The target was the molybdopterin synthase sulfur carrier subunit from Planctomycetaceae.

Target sequence: MNNTSTITIRLFATLREIVGQDQLTFLWHDGLTIAELKQTLLQTYPELEPQFKAIMMARNCSYCKEAQVLQPDDEIAFIPPVSGG

Starting minibinder sequence: SLRKQELDVEAAIYLLERGKTPREREFARRIRELARLARRGVTERVIRRAERVLREMRRYRGDIEEGQAPFVIEALESYVRALRRRLRELLRQ

Computed backbone of the complex, before any changes:
Amino acid sequence: MNNTSTITIRLFATLREIVGQDQLTFLWHDGLTIAELKQTLLQTYPELEPQFKAIMMARNCSYCKEAQVLQPDDEIAFIPPVSGG
Amino acid sequence: SLRKQELDVEAAIYLLERGKTPREREFARRIRELARLARRGVTERVIRRAERVLREMRRYRGDIEEGQAPFVIEALESYVRALRRRLRELLRQ
């Protein structure tokens, strides 16, 4: 029986407003990185581009970098800088 | 409106409540409670509680994951400033 592996993406603050949802599901594949997730999201939501320049990224609630390789069922949070700063 | 600051605080709570230290998780609980109270009504008492949490987060910054500490502290700082603006507006009518 083949099970589909996924990544959960959590969107906060301005990102949630742009996307209209606080969570998305993304299909996982071997070698998937956060950089790929960002690029895929930008294809659908170009308005995210300015936000991604200074975005904080967390994998399973721990700070991580764009080159991070993902595992099945990882939760990735994209958190923009604090407003008004 | 407090909407932007409330969203940043939501992200801060998300990071803190899953934190590796008990202090991070305690901060999350306290911030969640003061945010709940503020939504029911912004008062000087609520603001002072928020300021107390902020002072403790600064004092015990070392208990917060290093990569996240600047964000969570700044989010609460911005929130406190917004609460003070809101109270000032409410008192002016």

All structures and effects on binding described here were computed, and none was measured in an experiment.

The first variant, Glu74Tyr, came out far behind the starting design in the prediction. Glu74, on the binder's fourth helix, had packed against Val82 in the target's C-terminal tail. With tyrosine there, the complex could not be modelled reliably, so there were no new contacts to read. A rigid aromatic ring may have been harder to fit beside the tail than a flexible glutamate. The starting design remained the parent.

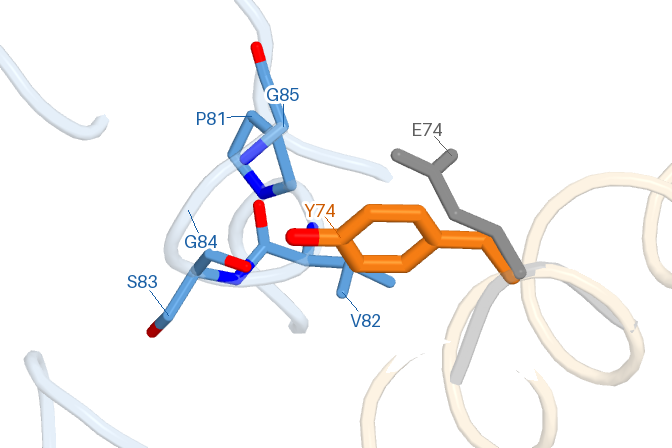
Glu74Tyr laid onto the parent's pose, with the old side chain in gray, the new one in orange and target residues Pro81 to Gly85 in blue. The close-ups each come from a single predicted structure, whose polar contacts are dashed; a bond that most other predictions lack is treated as absent in the text.

Glu66Pro was expected to hurt binding and was dropped. This binder loop residue had made no consistent contact with the target, yet the proline variant had no dependable binding pose. Proline restricts the backbone and removes an amide hydrogen, so it may have reshaped the loop that presented the binder's Glu65 and Gln68 to the target.

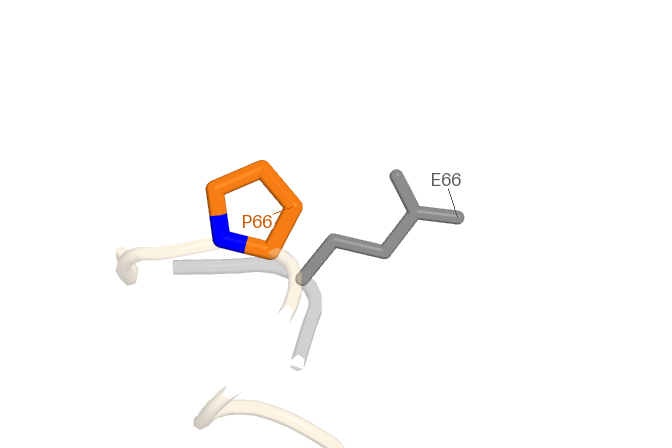
Glu66Pro, with no target residue near enough to be drawn.

Tyr14Met was predicted to destabilize the complex severely. From the binder's first helix, Tyr14 had lain against the target's Arg10, Phe12, Cys61 and Ala77 while hydrogen bonding to its Glu75. The methionine variant could not be placed on the target with confidence. Methionine is hydrophobic but has neither a flat ring nor a hydroxyl, and this variant could not show which loss mattered more.

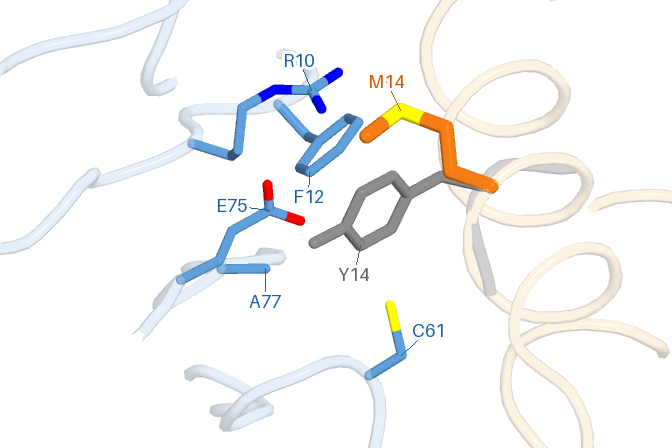
Tyr14Met laid onto the parent's pose, near target Arg10, Phe12, Cys61, Glu75 and Ala77.

Ala11Leu also fell far behind in the prediction. One turn earlier on the same helix, the alanine methyl had nestled against the target's Phe12 and Ile79, both strand residues. Leucine left the binding pose uncertain. Although the patch was hydrophobic, the helix probably sat too close to it to admit three more carbons.

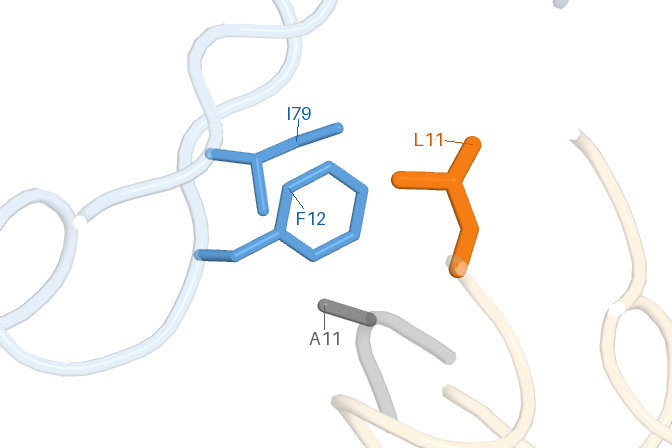
Ala11Leu beside target Phe12 and Ile79.

Asp8Trp was predicted to be very harmful. Asp8, also on the first helix, had rested against the target's Val82 and hydrogen bonded to the backbone of its Ser83. No trustworthy pose emerged with tryptophan. A short carboxylate is well suited to holding an exposed stretch of backbone, and the large indole likely gave up that bond while crowding the tail.

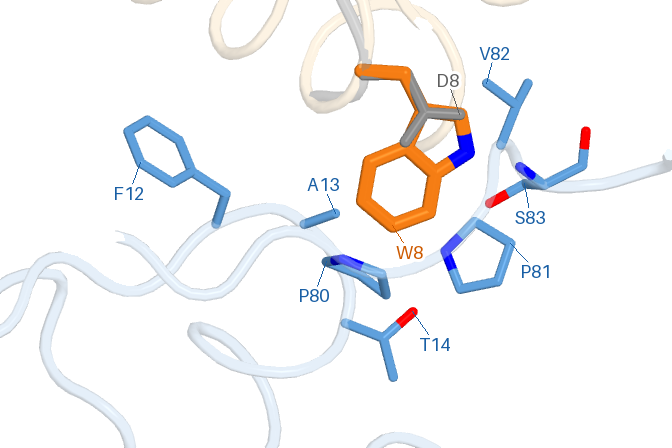
Asp8Trp laid onto the parent's pose, near target Phe12, Ala13, Thr14 and Pro80 to Ser83.

Gln68Phe came out far ahead in the prediction. The glutamine, in a binder loop, had made a hydrogen bond to the backbone of the target's Cys61. Phenylalanine gave that up and instead packed against the target's Met56, Ala58, Cys61, Ser62 and Tyr63, where a strand runs into a loop. Covering this partly hydrophobic surface with a ring was apparently worth much more than the polar contact. This variant became the parent.

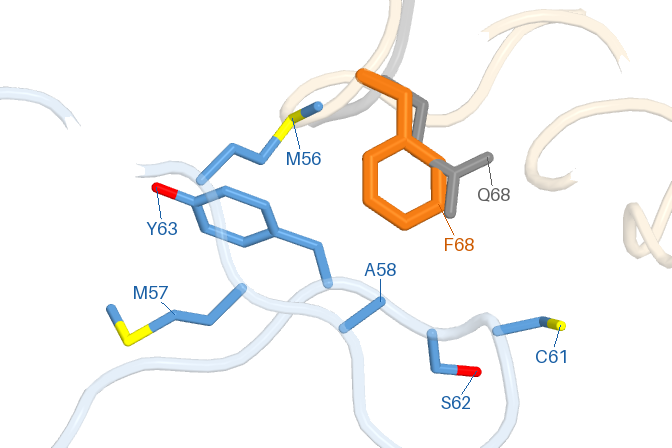
Gln68Phe among target Met56, Met57, Ala58, Cys61, Ser62 and Tyr63.

On that new parent, Ala75Gly was expected to hurt. Binder position 75, on the fourth helix, only grazed the target's Val82 with either residue. The variant even gained a hydrogen bond from the binder's Gln5 to the backbone of the target's Gly84, so the contacts did not explain the setback. Glycine's poor helix propensity was a plausible cause, and alanine stayed.

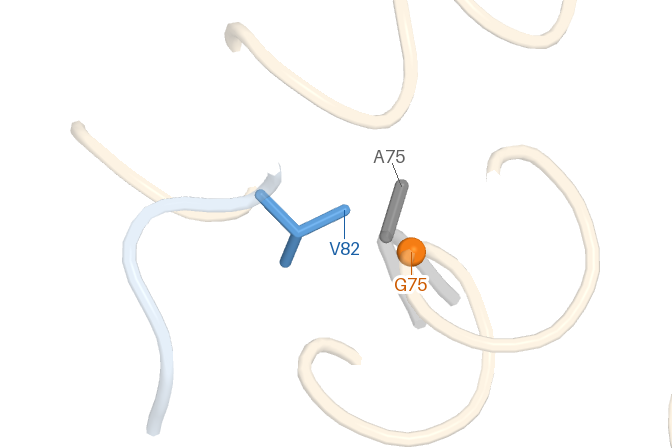
Ala75Gly next to target Val82.

Ser78Val was predicted to stabilize the complex. A turn further along the fourth helix, the serine had only brushed the target's Val82, Ser83 and Gly85, whereas valine packed properly against Val82. Replacing a small polar group with a compact hydrophobic one seemed to give that target side chain a better partner. The mutation was carried forward, so the parent now held both Phe68 and Val78.

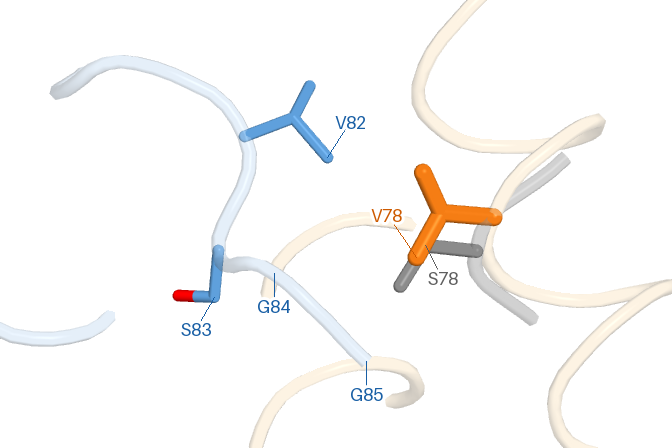
Ser78Val beside target Val82, Ser83, Gly84 and Gly85.

Val78Leu, at the same position, came out behind in the prediction. Leucine still packed on the target's Val82, and the binder's Tyr14 picked up some packing against the target's Glu75, so no lost contact accounted for the result. With serine and leucine both trailing valine, the site appeared to prefer a side chain that was hydrophobic but short. Valine was kept.

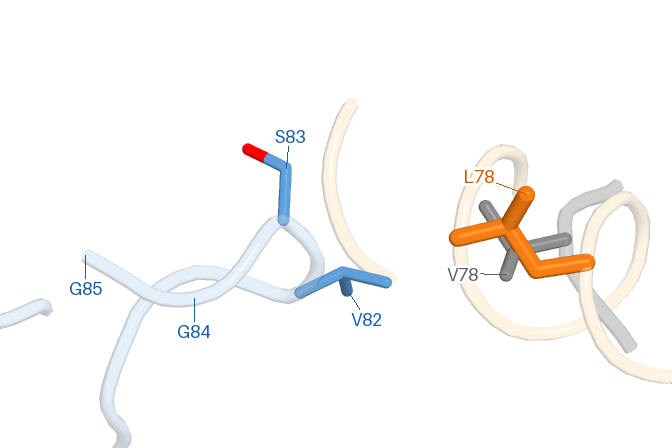
Val78Leu alongside the target's tail, Val82 to Gly85.

Glu10Asp was predicted to be harmless, though it offered no gain and was not adopted. Glu10, on the binder's first helix, had formed a salt bridge with Arg16 on a target helix. The shorter aspartate lost that bridge and made only glancing contact with the target's Phe12. The ion pair therefore seemed to contribute little, as is common where water competes for both charges.

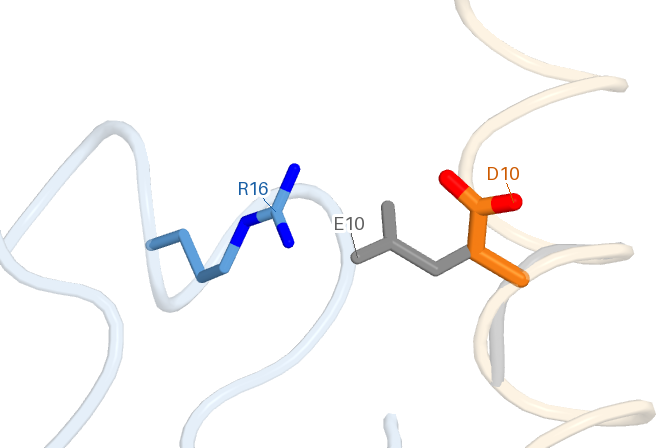
Glu10Asp near target Arg16.

Leu15Asp was expected to hurt badly. Leu15, on the first helix, had packed against the target's Ile79, and with aspartate no convincing pose was found. The mutation presumably removed a hydrophobic contact and also put a charge against a nonpolar surface, where shedding its water would be costly. The parent was unchanged.

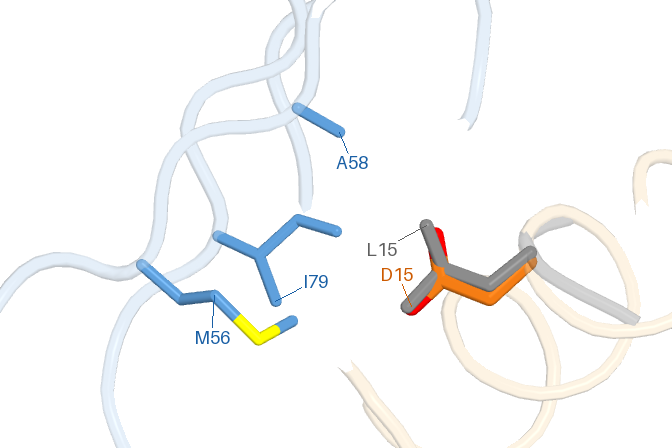
Leu15Asp laid onto the parent's pose, near target Met56, Ala58 and Ile79.

Phe71Tyr came out about level with the parent in the prediction. Both rings, projecting from the binder's fourth helix, packed against the target's Met56, Ile79 and Val82. The added hydroxyl evidently found room without making a useful new interaction, which suggested that the shared ring did the work. Phenylalanine was retained.

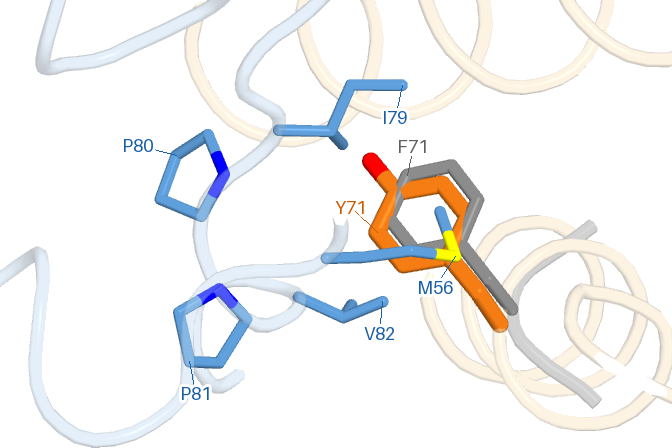
Phe71Tyr among target Met56, Ile79, Pro80, Pro81 and Val82.

Leu15Tyr was predicted to destabilize the complex strongly. The tyrosine kept leucine's contact with the target's Ile79 and reached its Ala58 as well. Elsewhere, however, the binder's Tyr14 lost its packing on the target's Ala77, and the binder's Glu65 lost its hydrogen bond to the backbone of the target's Tyr63. The larger ring may have pushed the surrounding interface out of place. Taken with the aspartate result, this pointed to a site that needed a nonpolar side chain of moderate size, and leucine stayed.

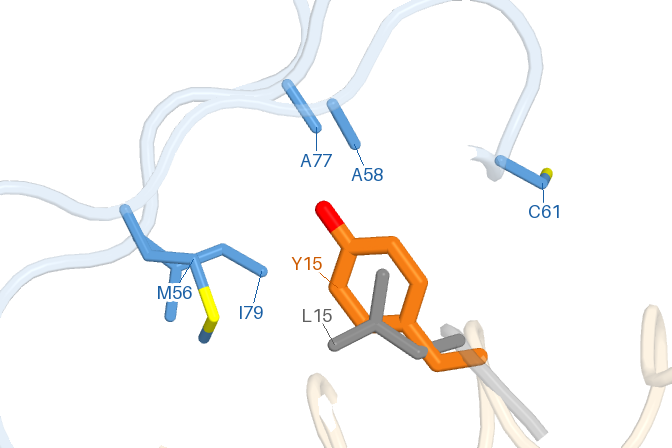
Leu15Tyr near target Met56, Ala58, Cys61, Ala77 and Ile79.

Glu65Arg was expected to be harmful. From its binder loop, the glutamate had packed against the target's Ser62 and hydrogen bonded to the backbone of its Tyr63. Arginine lost both contacts and bonded to the backbone of the target's Cys61 instead. A carboxylate accepts hydrogen bonds while a guanidinium donates them, which probably explained the change of partner. The new arrangement appeared to be a poorer one and was not kept.

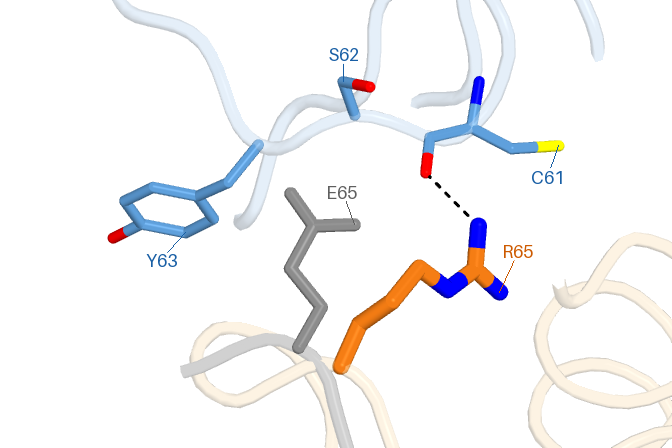
Glu65Arg beside target Cys61, Ser62 and Tyr63.

Arg3Met left predicted binding essentially unchanged. Near the start of the binder's first helix, Arg3 had formed a salt bridge with the target's Glu17, while methionine made no lasting contact. The binder's Tyr14 gained packing against the target's Glu75. As with binder position 10, a salt bridge to this target helix seemed dispensable, at least when removed singly. The parent kept its arginine.

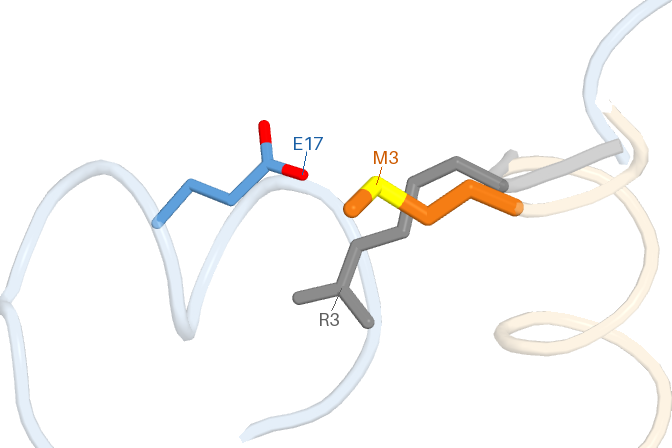
Arg3Met near target Glu17.

Phe68Val fell behind the parent in the prediction. In the model of this parent, the binder's Phe68 packed on the target's Met56, a narrower footprint than when the ring was first introduced. Valine made only faint contact with the target's Met56 and Tyr63. It was hydrophobic but probably too short to reach that surface from the loop, and the mutation was discarded.

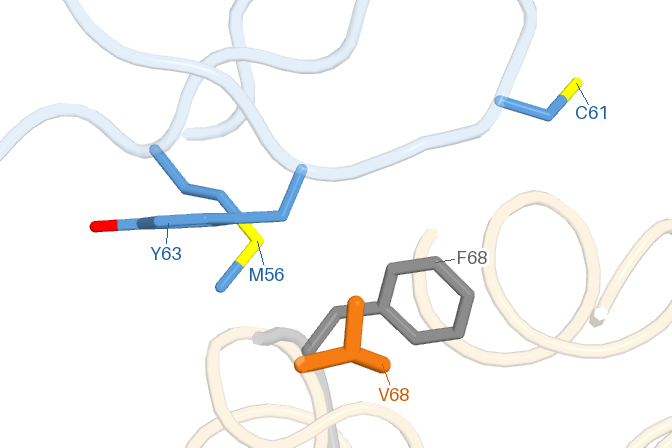
Phe68Val near target Met56, Cys61 and Tyr63.

Phe68Tyr was predicted to hurt as well. Tyrosine packed on the target's Met56 just as phenylalanine had, so the contacts alone did not explain the difference. The hydroxyl may have been poorly accommodated here, unlike at binder position 71. With glutamine, valine and tyrosine all behind it, phenylalanine seemed to offer the right combination of reach and nonpolar character, and it stayed.

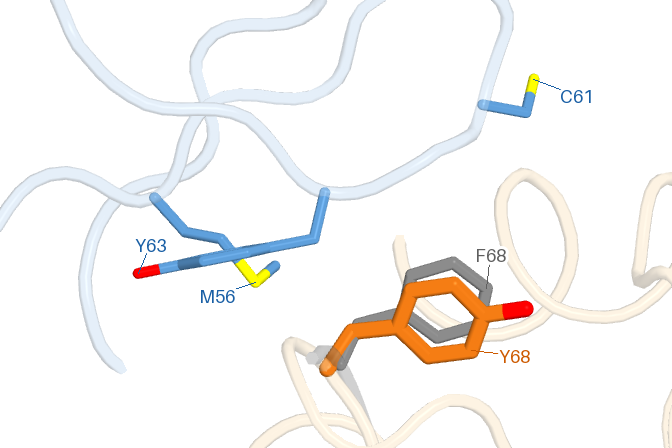
Phe68Tyr beside target Met56, Cys61 and Tyr63.

Arg18Lys was predicted to be neutral. Arg18, in the loop after the binder's first helix, had packed against the target's Cys61 while lying close to the like charge of the target's Arg10. Lysine kept the packing without that close approach, and the binder's Tyr14 again gained packing on the target's Glu75. Any relief from repulsion was apparently too small to matter, and the mutation was not carried forward.

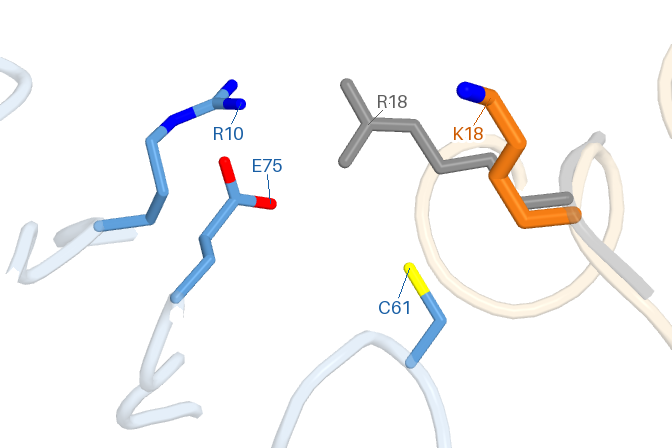
Arg18Lys near target Arg10, Cys61 and Glu75.

The best design overall was the Gln68Phe/Ser78Val double mutant, which came out far ahead of the starting design in the prediction and had a confidently modelled interface.

Final sequence: SLRKQELDVEAAIYLLERGKTPREREFARRIRELARLARRGVTERVIRRAERVLREMRRYRGDIEEGFAPFVIEALEVYVRALRRRLRELLRQ

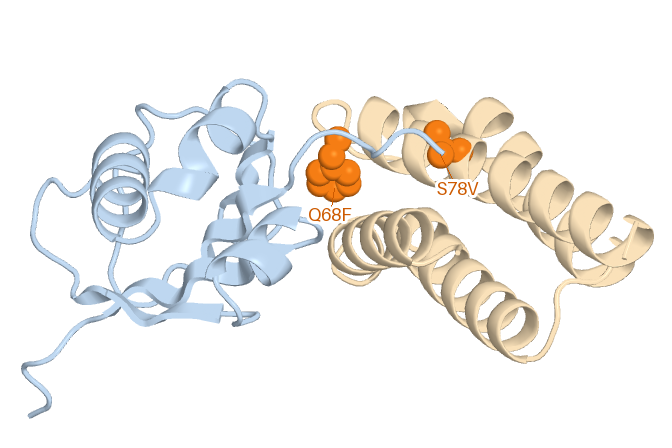
The whole final complex, with the target in pale blue, the binder in pale orange and the side chains that differ from the start as orange spheres.

For this target, the predictions favored close-fitting, mostly hydrophobic coverage of its Phe12, Met56, Ile79 and Val82. On the binder's first helix, that meant a small alanine at position 11, a leucine at 15 and a tyrosine at 14, whose ring and hydroxyl served packing and hydrogen bonding together. From the rest of the binder, the predictions favored phenylalanine at 68 against the target's Met56, either phenylalanine or tyrosine at 71, and a compact valine at 78 against the target's Val82.

Among the binder's polar residues, the ones that appeared worth preserving were Asp8 and Glu65, which hydrogen bonded to the target's backbone, and Glu74 beside the tail. The salt bridges from binder positions 3 and 10 could each be lost at little predicted cost, and position 18 accepted either arginine or lysine. The predictions argued against the bulkier residues tried at binder positions 8, 11, 15, 74 and 78, a negative charge at 15, a positive one at 65 and a hydroxyl on the ring at 68. They also disfavored proline at 66 and glycine at 75, where the binder's own shape was probably at stake even though those positions had little or no contact with the target.